The target is a GST C-terminal domain-containing protein from Brassicaceae.

Target sequence: MQWFPALRAAAITKSEDAKAKGMEEVEEGLLRLEEAFVALSKGKPFFGGEDIGLMDICFGSFLVLLKAREKLKGEKLLDESKTPSLCKWADEYLSDDTVKNVVPNVDKIAEFIGELEVKGQS

Starting minibinder sequence: SLETELLLLMIDSQIEIAKKVAPKNPKDKKQLEKLAKALEKIKEKGENEGDKDIPKLYGQFLMELIKAVEKEADN

The two are predicted to dock like this:
């Protein structure tokens, strides 16, 4: 699962070709994650099954980064036509009462990502 | 560094969520408590030794964690 390093690399590189390659790796990683989710969740709402587990928390922070990038760039990265189960998972995770009161503000995360890209381009 | 500030924000949220979810999920409580403790150690080390270590330590931790989960899924 290399989508976090790929997303990070896309944010800090100065090369448009390297940014595009990084985003392709993010998309490929999301497709693999979709397969893993279906296998691990076994029809339940979360990676942990009925309840939020370890993988949900690990991917949940990445989900916030992904949502922030979508907002910053106007892109759709979590695409229902390609990863329908992850889209449903994302809604379930982010709407959970425990999670929604704790996750970082998406606007603040978008500011961090935008600043990383500026420094990577200079 | 800005990257470290972002990672600390992510780590803080993961710690809090893990601590709040653990009592509600008896199946995974032990793993969730271990996750929170491991993340707290990474945070403390980064704060004490400087921010250059946090991206490396967090990346290594995630890689080892994902490998362990994938190994369990094969069983």
């Amino acid at each position: 699962m290399q989508w976090f390093p790929a997303l990070r690399a896309a944010a800090i590189t100065k090369s448009e070709d390297a940014k595009a390659k990084g985003m392709e790796e993010v998309e490929e990683g999301l497709l693999r994650l979709e397969e893993a989710f279906v296998a691990l969740s076994k029809g339940k709402p979360f990676f942990g099954g009925e309840d939020i587990g370890l993988m949900d928390i690990c991917f949940g922070s990445f989900l916030v980064l992904l949502k922030a990038r979508e907002k910053l760039k106007g892109e759709k990265l979590l695409d229902e036509s390609k990863t329908p189960s992850l889209c449903k998972w994302a809604d379930e995770y982010l709407s959970d009462d425990t999670v929604k009161n704790v996750v970082p503000n998406v606007d603040k995360i978008a500011e961090f990502i935008g600043e990383l890209e500026v420094k990577g381009q200079s | 560094s800005l990257e470290t500030e972002l990672l600390l924000l992510m780590i803080d949220s993961q710690i809090e969520i893990a601590k709040k979810v653990a009592p509600k999920n008896p199946k995974d409580k032990k793993q969730l408590e271990k996750l929170a403790k491991a993340l707290e150690k990474i945070k403390e080390k980064g704060e004490n030794e400087g921010d250059k270590d946090i991206p490396k330590l967090y990346g290594q931790f995630l890689m080892e964690l994902i490998k362990a989960v994938e190994k369990e899924a094969d069983n």

All structures and binding outcomes described here are computed predictions, not measurements.

## Mutant 1: I17W, E70K

In the binder, I17 on helix 1 rests against target I57, V99 and V102, while E70 on helix 3 grazes target M1. Think of I17W with E70K as a large downgrade to predicted binding. No reliable bound arrangement emerges, perhaps because tryptophan is too bulky for this hydrophobic patch. The starting design remains the parent sequence, which changes only when a mutant improves on it.

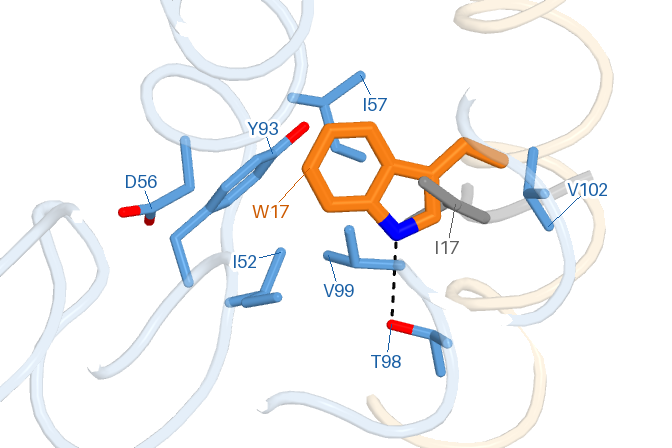
I17W, with the old side chain gray, the new one orange and target residues, including I57, V99 and V102, blue. Dashes in these pictures mark polar contacts in a single prediction; the text counts only contacts that most of the models share.

## Mutant 2: Q31S, V69I

Binder Q31, on helix 2, skims target L54, and binder V69 meets target M55. The Q31S/V69I variant is predicted to bind about as well as the parent sequence. Both new residues keep the same partners, so isoleucine's extra carbon seems to add little.

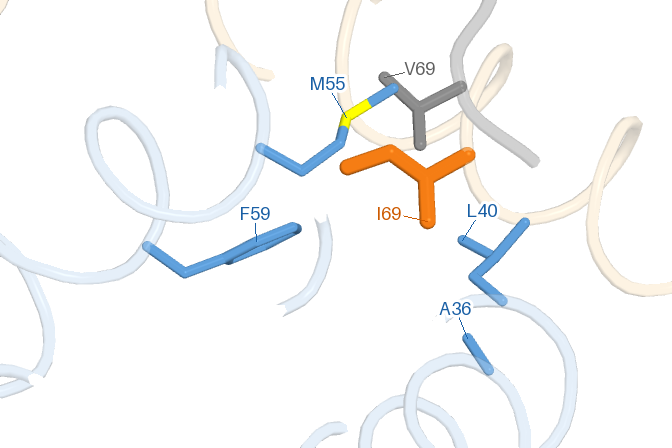
V69I near target M55 and F59, with the old binder overlaid on the new pose.

## Mutant 3: E3L, E5Y, L7F

Binder E3 forms a salt bridge with target R8, while E5 lies against target F112 and L7 brushes target F4. The predicted effect of E3L, E5Y and L7F on binding: essentially none. L3 trades the bridge for target L116 and Y5 stays on F112, so hydrophobic contact may offset the lost charge pair.

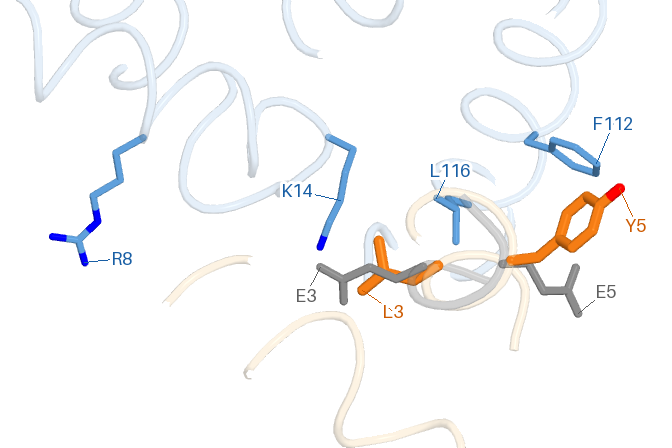
E3L and E5Y with target R8, F112 and L116.

## Mutant 4: E3Y, E16M

Binder E3 pairs with target R8, and E16 leans on target V102. There is reason to expect that E3Y with E16M makes binding neither stronger nor weaker. Y3 reaches target I12 and M16 keeps V102, again suggesting that the salt bridge is replaceable.

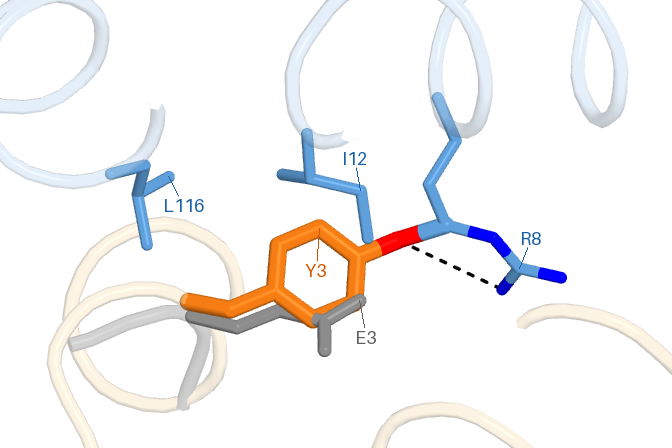
E3Y with target R8, I12 and L116.

## Mutant 5: L7D, L62A

Binder L7 and L62 make only glancing contact with target F4 and C58, respectively. Think of L7D with L62A as neutral for modelled binding. D7 gains a salt bridge to target R8 and A62 meets target F4, but the contacts do not explain why this brings no benefit.

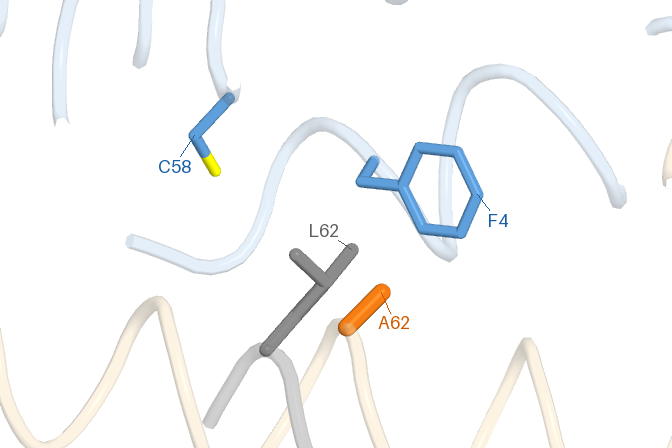
L62A with target F4 and C58.

## Mutant 6: Q14E, D28N

Binder Q14 hydrogen-bonds to target S61 and the I57 backbone, while D28 hardly reaches target loop residues G48 and G53. The Q14E/D28N variant is predicted to bind better. E14 keeps the S61 bond, and N28 hydrogen-bonds to the target backbone at G48, D51 and I52. Unlike aspartate, asparagine can donate to backbone carbonyls, a plausible advantage, though neither replacement is tested alone. Both enter the parent sequence.

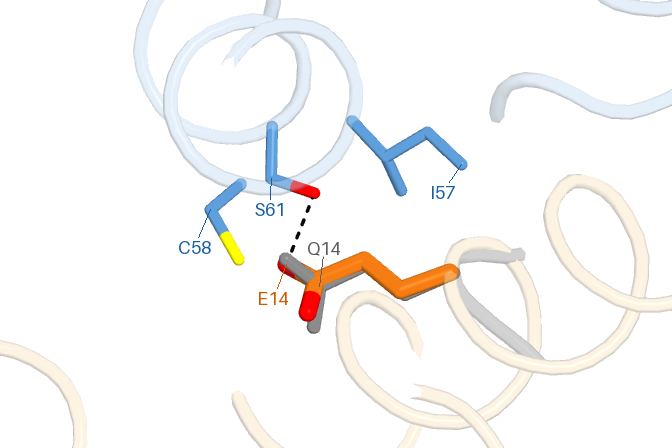
Q14E with target I57, C58 and S61.

## Mutant 7: E3Q, E14G, E70D

Binder E3 pairs with target R8, E14 engages target I57 and S61, and E70 grazes target M1 and R32. The computed verdict on E3Q, E14G and E70D: unfavorable. The binder shifts, Q3 moves to target L116, and G14 and D70 have no lasting partners. Glycine may both remove an anchor and loosen helix 1.

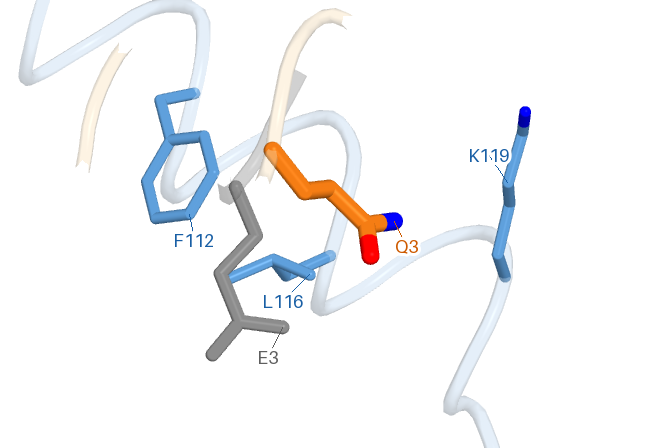
E3Q near target F112, L116 and K119, with the old binder overlaid on the new pose.

## Mutant 8: L62M, V69M

On binder helix 3, L62 touches target F62, and V69 touches target L40, M55 and F59. There is reason to expect that L62M with V69M makes binding stronger. M62 adds target F4, C58 and F59, while M69 exchanges L40 for target L33 and A36. Long, flexible methionines probably fill this hydrophobic surface better than branched residues. Both join the parent sequence.

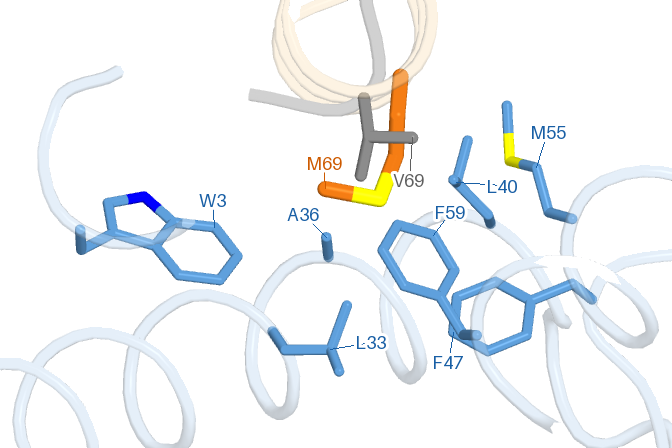
V69M among target L33, A36, L40, M55 and F59.

## Mutant 9: S13D, K24R

Binder S13 sits against target P104, and K24 hydrogen-bonds to target T98. Think of S13D with K24R as making little difference to predicted binding. D13 hydrogen-bonds to target N105, and R24 adds salt bridges with target D51 and D96. The cost of drawing charges out of water may cancel these gains.

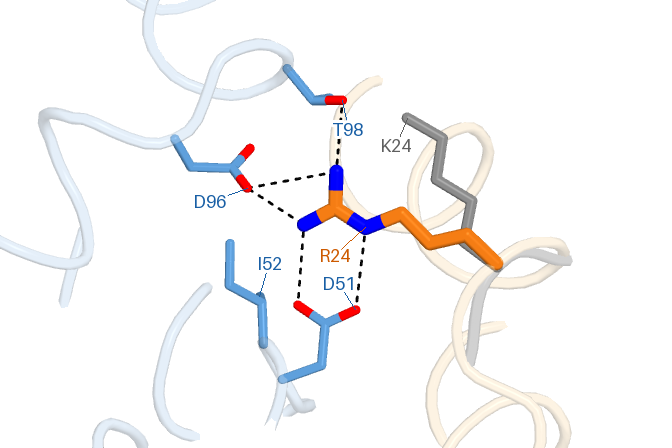
K24R with target D51, D96 and T98.

## Mutant 10: E14K, K24F, E70M

Binder E14 and K24 hydrogen-bond to target S61 and T98, respectively, and E70 now forms a salt bridge with target R32. The E14K/K24F/E70M variant is expected to bind worse. K14 retains S61, but F24 leaves T98, M70 cannot form the bridge, and binder N28 loses its bonds to the target loop. These combined polar losses are a likely cause.

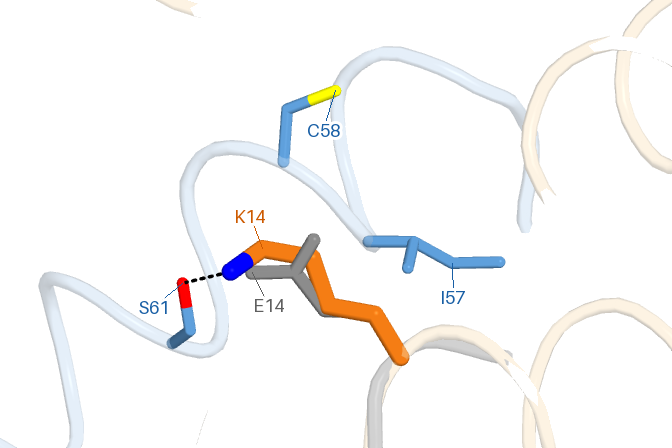
E14K with target I57, C58 and S61.

## Mutant 11: L9W, E14Q

Binder L9 contacts target P104, K108 and I109, and E14 contacts target I57 and S61. The predicted effect of L9W with E14Q: unfavorable. W9 extends to target V64 and L65, and Q14 switches its hydrogen bond to the target C58 backbone. Binder L2 and E5 both lose target F112, suggesting that the large ring displaces the start of helix 1.

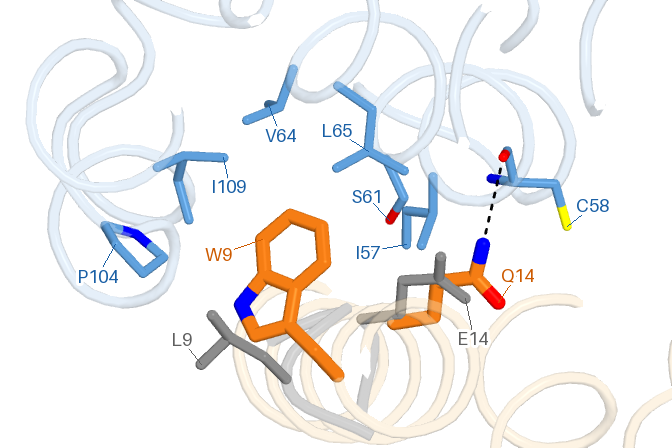
L9W and E14Q with target C58, S61, V64, L65 and P104.

## Mutant 12: A18L, M69L

Binder A18 only just reaches target I57, while M69 nestles among target L33, A36, M55 and F59. There is reason to expect that A18L with M69L makes binding much weaker. L18 presses on I57, which binder E14 loses, and L69 contacts target L54, M55 and C58. Crowding at position 18, shorter reach at 69, or both could be responsible.

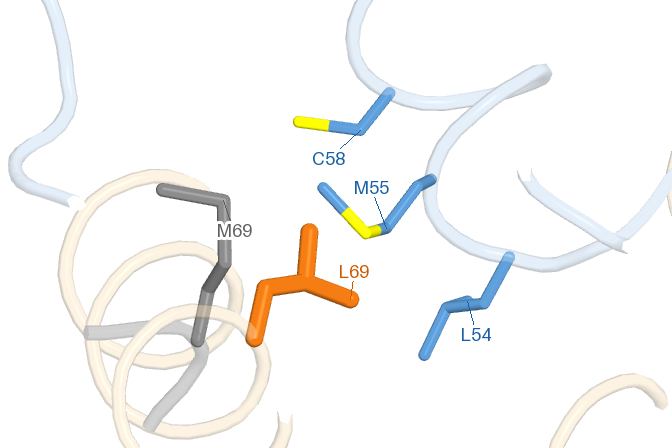
M69L near target L54, M55 and C58, with the old binder overlaid on the new pose.

## Mutant 13: N28T, E72D

Binder N28 bonds to the backbone of target G48, D51 and I52, and E72 rests on target L40. Think of N28T with E72D as neutral for computed binding. T28 keeps only the I52 bond but lies snugly along the loop, while D72 largely withdraws from L40. A new salt bridge from binder K27 to target E50 may compensate.

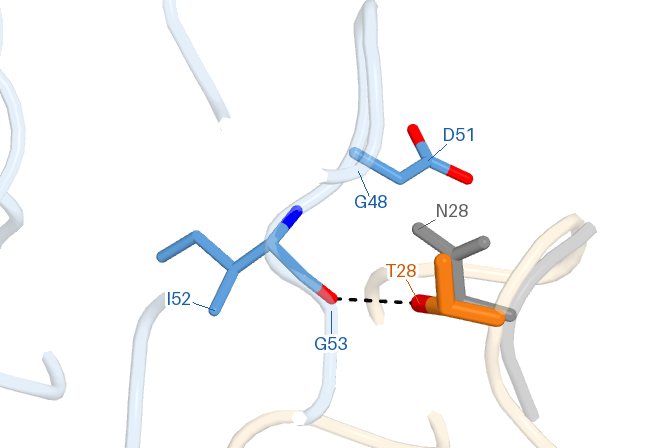
N28T with target G48, D51, I52 and G53.

## Mutant 14: L2R, A18L, L35M

Binder L2 touches target F112, E115, L116 and K119, A18 brushes target I57, and L35 covers target L54, I57 and C58. The L2R/A18L/L35M variant is predicted to bind far worse. R2 gains a salt bridge with E115 and L18 meets I57, but M35 retains only L54. A18L again accompanies a large loss, which suggests crowding without proving it.

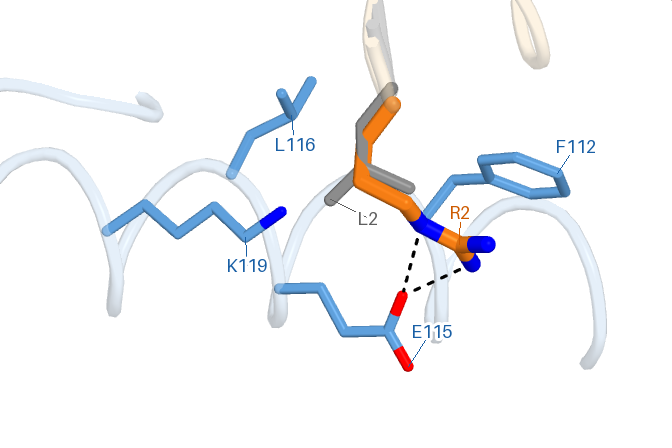
L2R with target F112, E115, L116 and K119.

## Mutant 15: L2M, N25S, P55F

Binder L2 lies along the target helix from F112 to K119, loop residue N25 touches target D51, and P55 skims target R8. The modelled effect of L2M, N25S and P55F on binding: favorable. M2 keeps the same partners, S25 adds a hydrogen bond to D51, and F55 makes no consistent target contact. Serine's hydroxyl may suit the acidic D51, though its share of the gain is unknown. All three pass into the parent sequence.

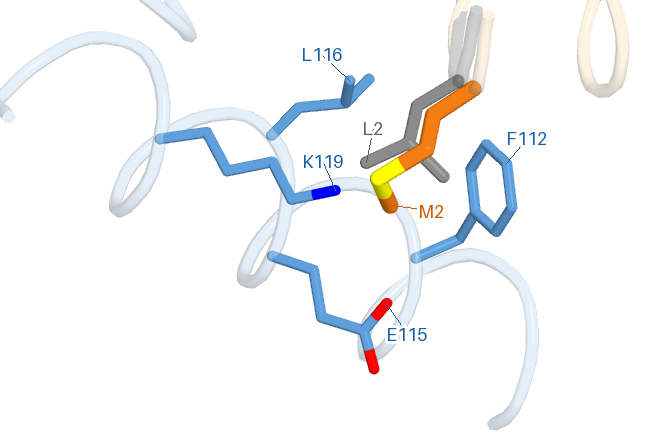
L2M with target F112, E115, L116 and K119.

## Mutant 16: V21G, L35W

Binder V21 contacts target I52 and T98, and L35 contacts target L54, I57 and C58. There is reason to expect that V21G with L35W makes binding far weaker. G21 scarcely reaches T98, and W35 loses I57. Tryptophan may fit poorly here, and glycine may destabilize the helix.

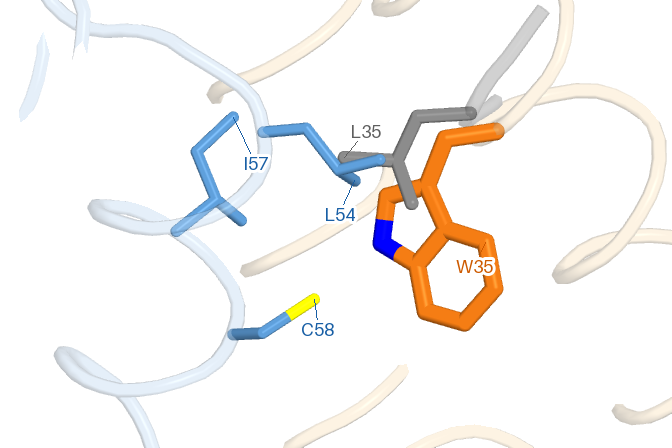
L35W with target L54, I57 and C58.

## Mutant 17: I17L, A73M

Binder I17 rests on target I57, V99 and V102, and A73 on target A36 and L40. Think of I17L with A73M as leaving predicted binding about level. L17 adds target Y93 and T98, and M73 adds target R32 and E35. The original residues may already supply the packing that matters.

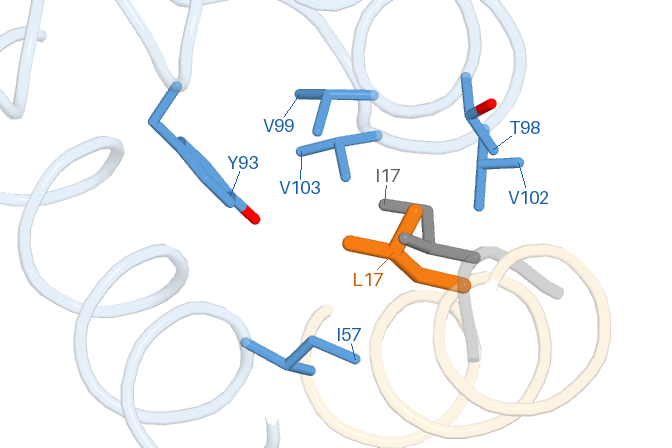
I17L among target I57, Y93, T98, V99 and V102.

## Mutant 18: V21S, L32A, A73K

Binder V21 touches target I52 and T98, L32 touches target G53, and A73 touches target A36 and L40. The V21S/L32A/A73K variant is expected to bind about as well as the parent sequence. S21 and A32 give up packing, while K73 forms a salt bridge with target E35. Either the bridge compensates or that packing matters little.

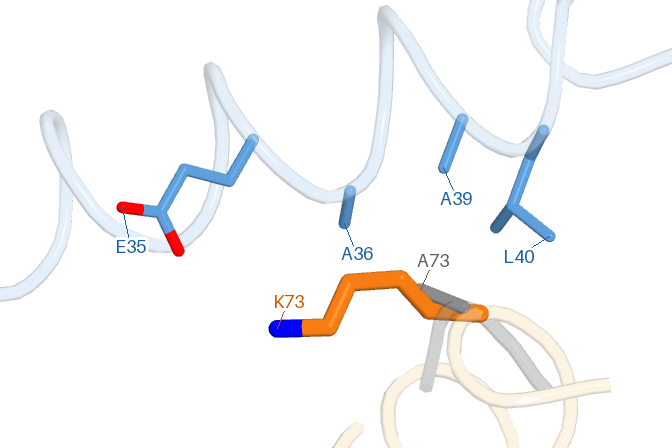
A73K with target E35, A36, A39 and L40.

## What the predictions favor

The best design carries L2M, Q14E, N25S, D28N, P55F, L62M and V69M, and is predicted to bind far better than the starting design.

Final sequence: SMETELLLLMIDSEIEIAKKVAPKSPKNKKQLEKLAKALEKIKEKGENEGDKDIFKLYGQFMMELIKAMEKEADN

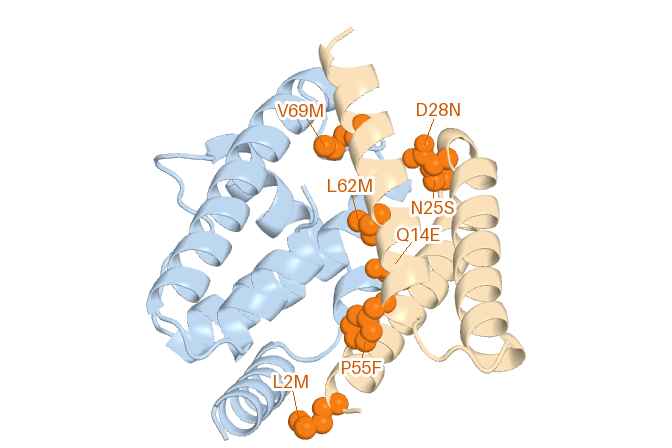
The final complex, with the target pale blue, the binder pale orange and the replaced side chains as orange spheres.

The predictions favor a largely aliphatic binder face. On helix 1, M2, L6, L9 and M10 cover the target surface around L65, P104 and F112, and isoleucine or leucine at 17 fits target I57, V99 and V102. Binder L35 covers target L54, I57 and C58, and methionines at binder positions 62 and 69 reach target F59.

The favored polar residues are glutamate at 14 facing target S61, serine at 25 facing target D51, and asparagine or threonine at 28 against the target loop backbone. Extra salt bridges bring no clear predicted gain.

Since replacements come in groups, individual blame is uncertain, but the predictions argue against tryptophan at binder positions 9, 17 and 35, glycine at 14 and 21, leucine at 18 and 69, and changes that strip away the hydrogen bonds to the target loop from G48 to I52.